Biochemist: The target is a DUF4148 domain-containing protein from Nostocales.

Target sequence: MKTIYILPLVLAPVFLNPKIASAGEIYHRESSQQQRIFDGVREGQITPYQFHHLENREAAVNARRIHDLRRNGGFLTSQEQRHLNHDLNKISHEIHRSRENGRIY

Starting minibinder: MSEKQKKFLKGLIEIKALVKEEHKKYSDEEIDERARKILEEIGIDEKDIESLMKLVKFLRENYRAKLEEKKQ

Predicted structure:
């Protein structure tokens, strides 16, 4: 039975260092937003022009996350996490607006 | 959905699958070349190919980061 592998391995690192847990949260948000962008394209709500803009912004956030993690040896500072989350919030609003505008028409 | 939008969506689906299947077996350059070829064969405009190739690079970088994280 592999249930023990799932629970201890997933939870232990994040509880030992909150900054490692926050880095995983940023990655999770990026992945979720990529799915929302994909869904918008699939549903005809996001045009190729909007896709290009959104993907550029996602790539910039991801490049910043990787740079910050590399600089810090595997974690994000509180300031870095706030900055990345702020940018992700802006992208989230742009995804929502792009999909909403595509629905109106 | 317009024909342009349908081609774009087809390309998007195919490159996502390609990177998922091939990131362990092929170099970054090989993945990019194979992805671009697929997009060209679908008939996607060069400007749209450029945006989809940015996603290809994002995806392969993320898969590689997951592999390194797993080793550590």
């Amino acid at each position: 039975m592999k249930t023990i592998y799932i629970l201890p391995l997933v939870l232990a690192p994040v509880f030992l260092n909150p900054k490692i847990a926050s880095a995983g949260e940023i990655y999770h948000r990026e992945s979720s937003q990529q799915q929302r962008i994909f869904d918008g394209v699939r549903e005809g709500q996001i045009t190729p022009y909007q896709f290009h803009h959104l993907e550029n912004r996602e790539a910039a956030v991801n490049a910043r996350r990787i740079h910050d993690l590399r600089r810090n040896g595997g974690f994000l500072t509180s300031q870095e996490q706030r900055h990345l989350n702020h940018d992700l919030n802006k992208i989230s609003h742009e995804i929502h607006r792009s999909r909403e505008n595509g629905r109106i028409y | 959905m317009s024909e342009k939008q349908k081609k774009f969506l087809k390309g998007l689906i195919e490159i996502k699958a390609l990177v998922k299947e091939e990131h362990k077996k092929y170099s970054d350059e090989e993945i990019d070349e194979r992805a671009r070829k697929i997009l060209e064969e679908i008939g996607i405009d060069e400007k749209d190919i450029e945006s989809l190739m940015k996603l290809v690079k994002f995806l392969r970088e993320n898969y590689r980061a997951k592999l390194e994280e797993k080793k550590q």

Structural biologist: All the structures and binding outcomes here are computed predictions, with no affinity measurements behind them.

Biochemist: In the binder's first helix, L12 rests against the target's F38, V41 and F51. What does L12W do?

Structural biologist: It is predicted to impair binding severely, and no reliable complex emerges. Tryptophan is probably too bulky for this hydrophobic patch.

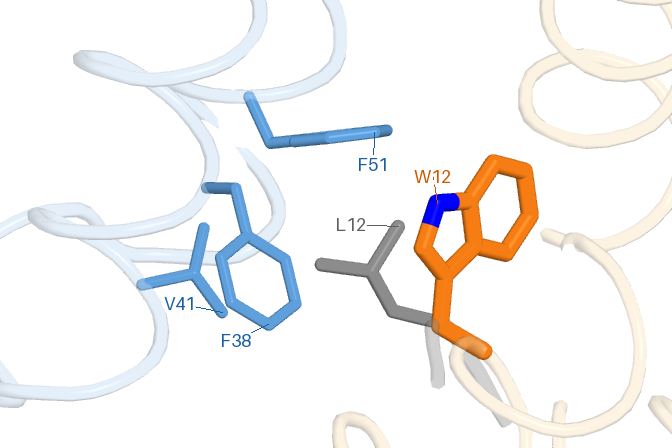
L12W overlaid on the earlier pose by target F38, V41 and F51, with the old side chain gray, the new one orange and target residues blue. These views use one predicted model apiece and draw its polar contacts as dashes; the description keeps to bonds found in a majority of the models.

Biochemist: L52, in the binder's third helix, lies against target F51. How about L52H?

Structural biologist: That mutant ranks far worse, with its placement uncertain. A polar ring may be a poor substitute for an aliphatic side chain here.

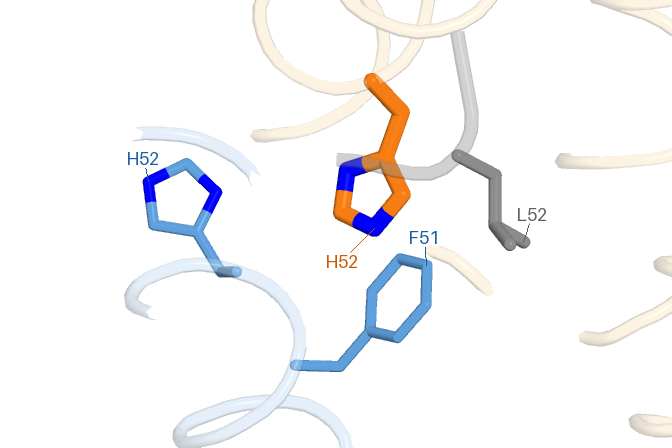
L52H overlaid on the earlier pose near target F51 and H52.

Biochemist: Further along that helix, K66 touches target Y27 and hydrogen-bonds to it. And K66Q?

Structural biologist: The ranking hardly moves. Glutamine keeps the hydrogen bond but loses the packing, while binder S51 gains a hydrogen bond to target H52. The positive charge seems dispensable.

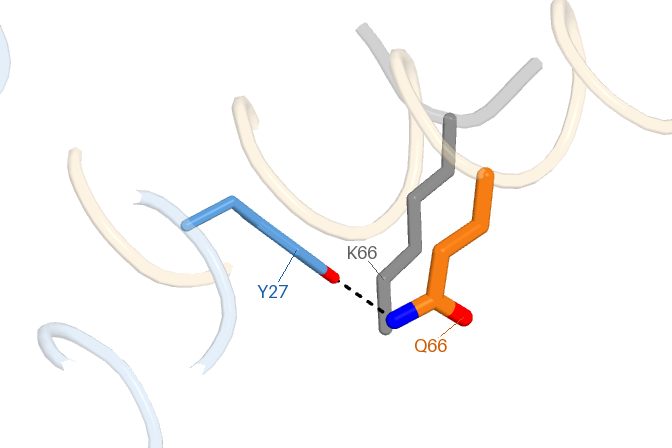
K66Q beside target Y27.

Biochemist: The binder's F58 sits against target Q34 and N62. What happens with F58P?

Structural biologist: Predicted binding suffers badly, and the binder has no dependable pose. Proline both removes the aromatic ring and tends to disrupt a helix, so either could be responsible.

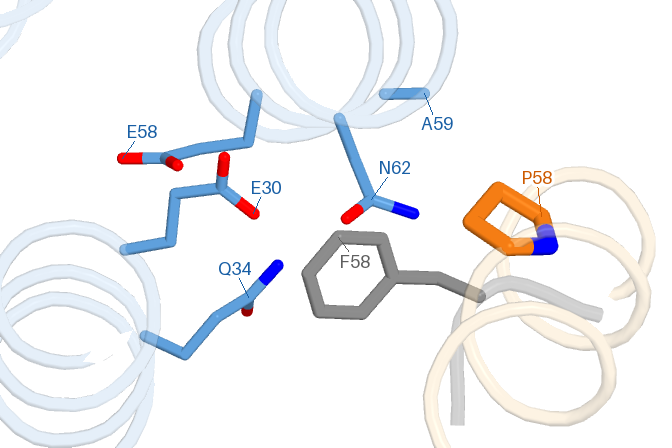
F58P near target Q34, E58 and N62.

Biochemist: Binder S51, also in the third helix, meets target F51 and H52. What about S51L?

Structural biologist: It ranks much worse, with no trustworthy docking. Leucine likely needs more room than those rings leave.

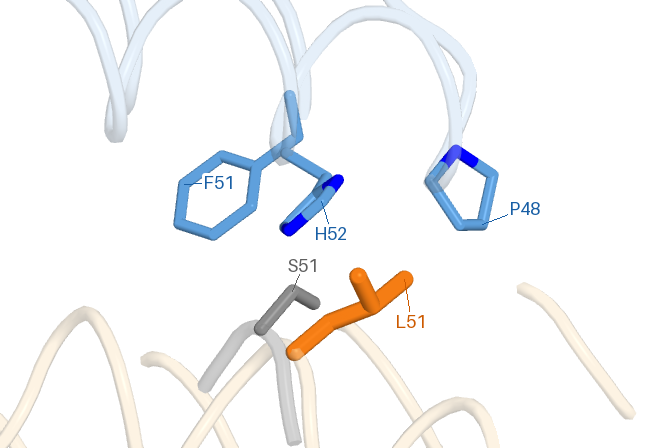
S51L beside target P48, F51 and H52.

Biochemist: Back at the binder's K66, which contacts target Y27, what does K66A do?

Structural biologist: Predicted binding is essentially unchanged. Alanine makes no lasting contact, binder K54 stops packing against target N56, and the bond from binder S51 to target H52 appears again. Even the hydrogen bond to Y27 looks optional.

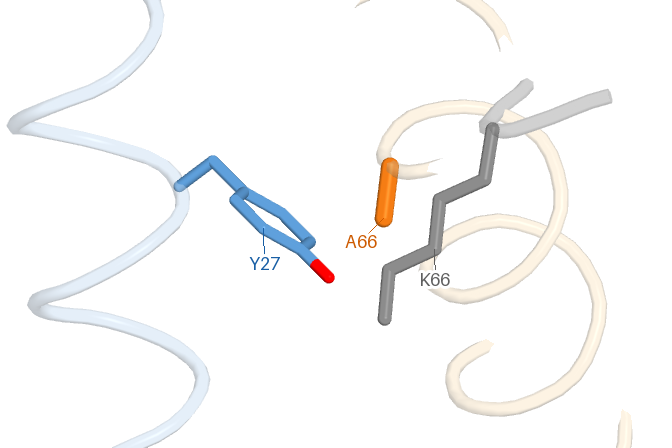
K66A beside target Y27.

Biochemist: L55, in the binder's third helix, leans on target F51. How does L55H fare?

Structural biologist: It ranks about level with the starting design. Histidine keeps the F51 contact and both touches and hydrogen-bonds to target Q34 and E55, while binder K54 loses its packing with target N56. Those polar partners may explain why histidine is tolerated, though it brings no net gain.

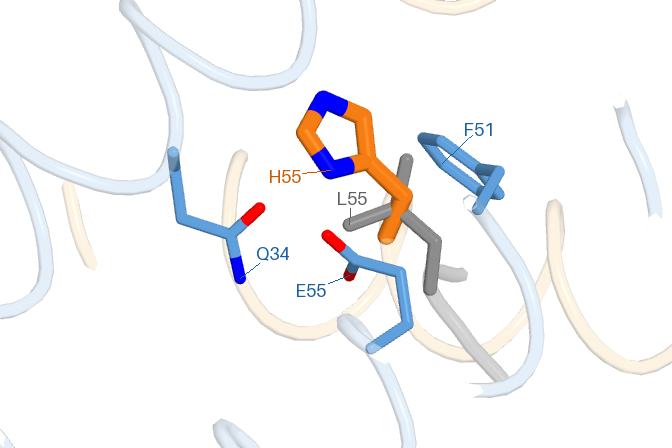
L55H among target Q34, F51 and E55.

Biochemist: Take binder L12 again, against target F38, V41 and F51. What about L12F?

Structural biologist: It is predicted to impair binding greatly, leaving no credible arrangement. Phenylalanine is hydrophobic too, so size or shape is the likely problem.

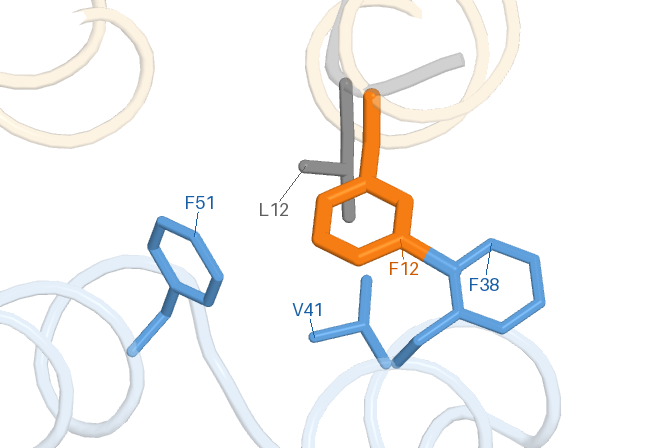
L12F overlaid on the earlier pose by target F38, V41 and F51.

Biochemist: And L12R, facing the same patch?

Structural biologist: Far worse in rank, again without a reliable pose. Arginine would bring a long, charged side chain into a nonpolar site. Each replacement is larger than leucine, which suggests a snug fit.

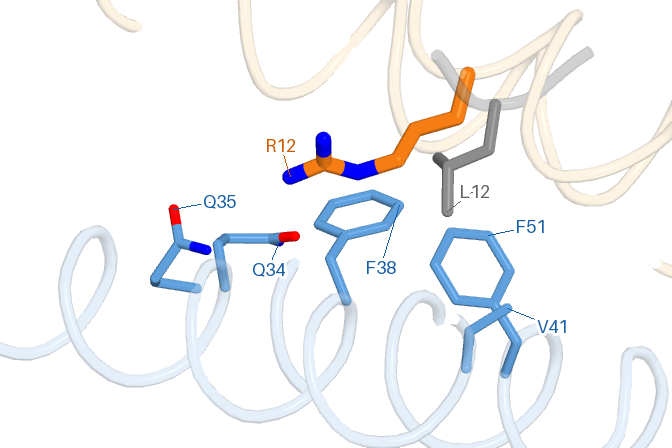
L12R near target Q34, F38, V41 and F51.

Biochemist: What does L52V do, where the binder's leucine contacts target F51?

Structural biologist: It is predicted to improve binding and becomes the current lead. Valine only grazes F51, so added contact doesn't explain the gain. A compact nonpolar residue may let the neighbors settle better than leucine or histidine does.

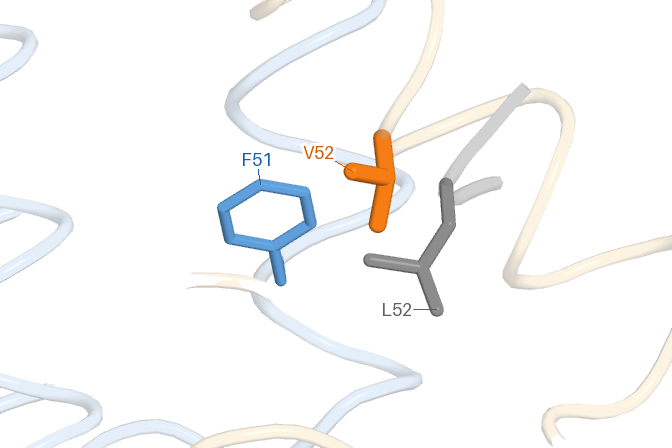
L52V beside target F51.

Biochemist: In the current lead, K4 in the first helix touches target P48. How about K4G?

Structural biologist: It ranks much the same and isn't kept. Glycine has no stable target contact, and binder Q5 loses its hydrogen bonds to the backbone of target V41 and I46. These contacts seem to contribute little.

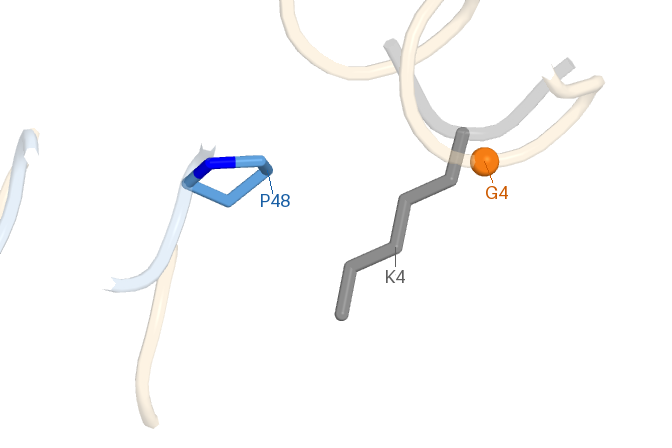
K4G near target P48.

Biochemist: A turn further on, binder F8 nestles against target V41, P48 and F51. And F8Y?

Structural biologist: Predicted binding drops sharply, and the pose becomes uncertain. Tyrosine adds only a hydroxyl, which may be crowded or lack a hydrogen-bond partner in this nonpolar spot.

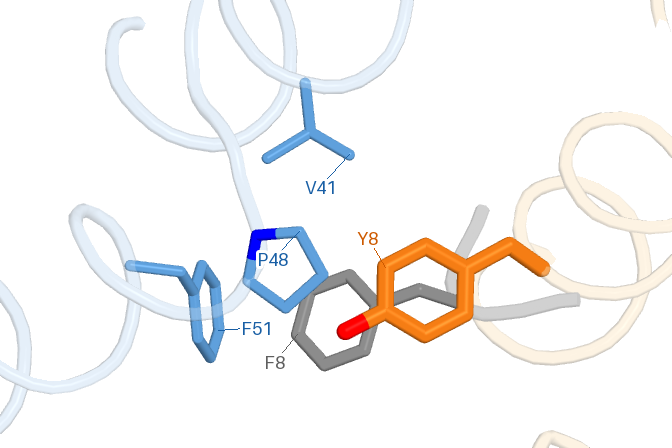
F8Y overlaid on the earlier pose by target V41, P48 and F51.

Biochemist: What happens with S51F, where the binder's serine meets target F51 and H52?

Structural biologist: That mutant ranks far below the current lead and finds no convincing placement. As with leucine, bulk here probably holds the helix away from the target.

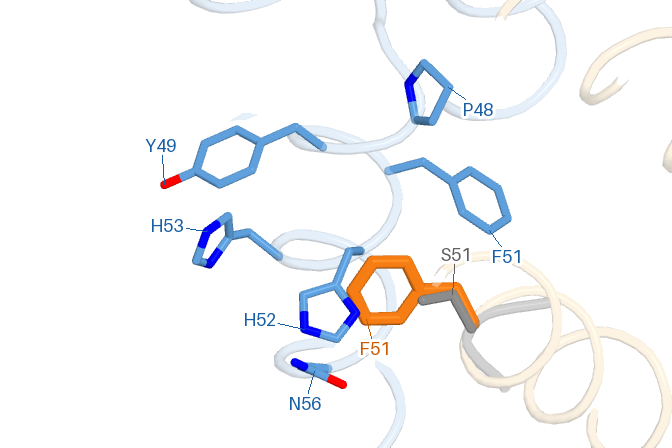
S51F overlaid on the earlier pose near target Y49, F51 and H52.

Biochemist: And S51G, opposite the same target rings?

Structural biologist: It ranks better and joins L52V in the current lead. Glycine just brushes target F51, H52 and E55, but binder D48 now reaches target P48, and binder K54 reaches target E55. Removing the side chain plausibly lets the helix approach more closely, consistent with the poor results for leucine and phenylalanine.

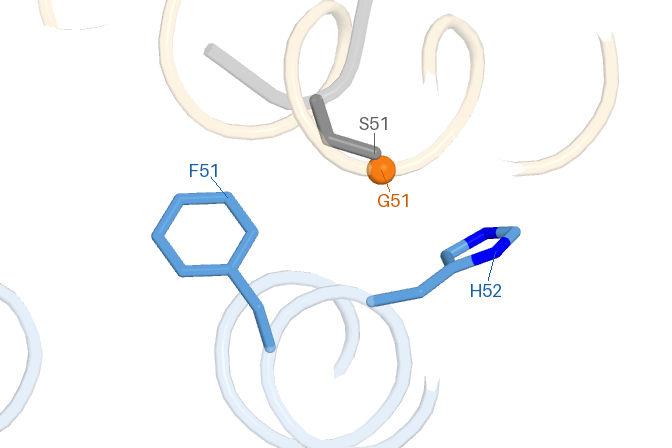
S51G beside target F51 and H52.

Biochemist: E21, in the binder's first helix, has no persistent contact with the target. What does E21K do?

Structural biologist: Predicted binding stays about the same, so glutamate remains. Lysine makes no lasting contact either, which is presumably why reversing the charge matters so little.

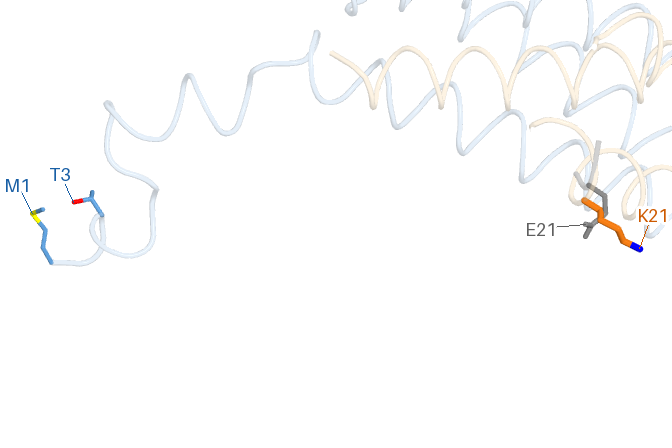
E21K with target M1 and T3.

Biochemist: A65, in the binder's third helix, also has no persistent contact with the target. What does A65F do?

Structural biologist: It is predicted to improve binding and is carried into the current lead. The ring lies against target I66, L69 and R70, and binder F58 gains contact with target E58. It probably extends the interface by covering unused nonpolar surface, including the aliphatic part of the arginine.

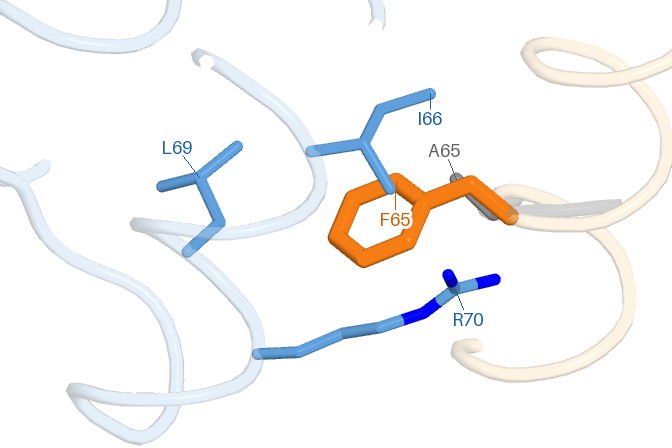
A65F against target I66, L69 and R70.

Biochemist: In that same helix, K54 touches target E55 and N56 and hydrogen-bonds to N56. How about K54L?

Structural biologist: The ranking is effectively unchanged, and lysine stays. Leucine still contacts both residues but cannot form the hydrogen bond, and binder F58 loses its contact with target E58. Packing alone may be enough at position 54.

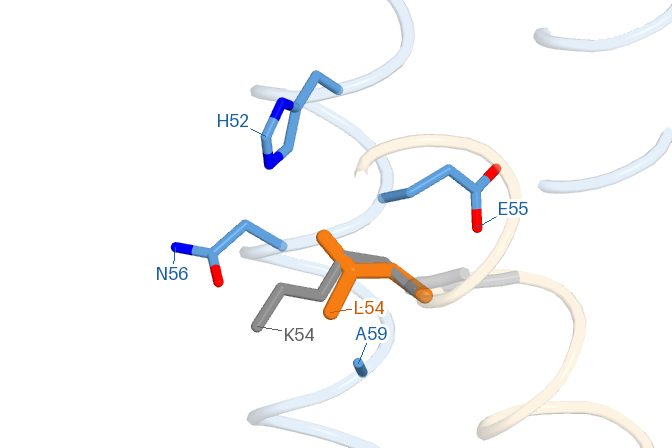
K54L near target H52, E55 and N56.

Biochemist: Which design comes out best overall?

Structural biologist: The one combining S51G, L52V and A65F. It ranks far better than the start, and its interface is predicted with confidence.

Final sequence: MSEKQKKFLKGLIEIKALVKEEHKKYSDEEIDERARKILEEIGIDEKDIEGVMKLVKFLRENYRFKLEEKKQ

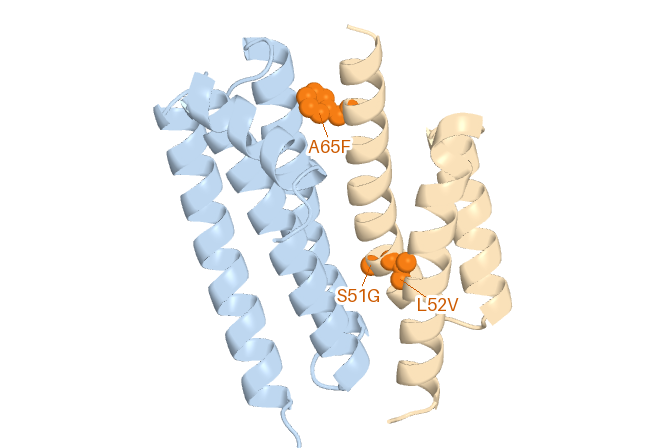
The whole final complex, with the target pale blue, the binder pale orange and the side chains that differ from the start as orange spheres.

Biochemist: So what does this target want from a binder?

Structural biologist: The predictions favor a closely fitted nonpolar core over the target's F38, V41, P48 and F51. The binder's first helix supplies it through F8 and L12, supported by L9 and I13, which are not varied here. In the third helix, they favor glycine at 51 and a compact valine at 52, opposite target F51. Position 55 accepts leucine or histidine. Further along, binder F58 lies across target E30, Q34, E58 and N62, and phenylalanine at 65 adds a nonpolar contact with target I66, L69 and R70.

Polar contacts border these patches, including hydrogen bonds from binder N62 to target N62 and R65, and a salt bridge from binder E68 to target R70, though neither binder residue is tested. The substitutions tried at binder positions 4, 21, 54 and 66 make little predicted difference. What the predictions disfavor is a hydroxyl on the ring at 8, larger or charged side chains at 12, bulk at 51, histidine at 52 and proline at 58.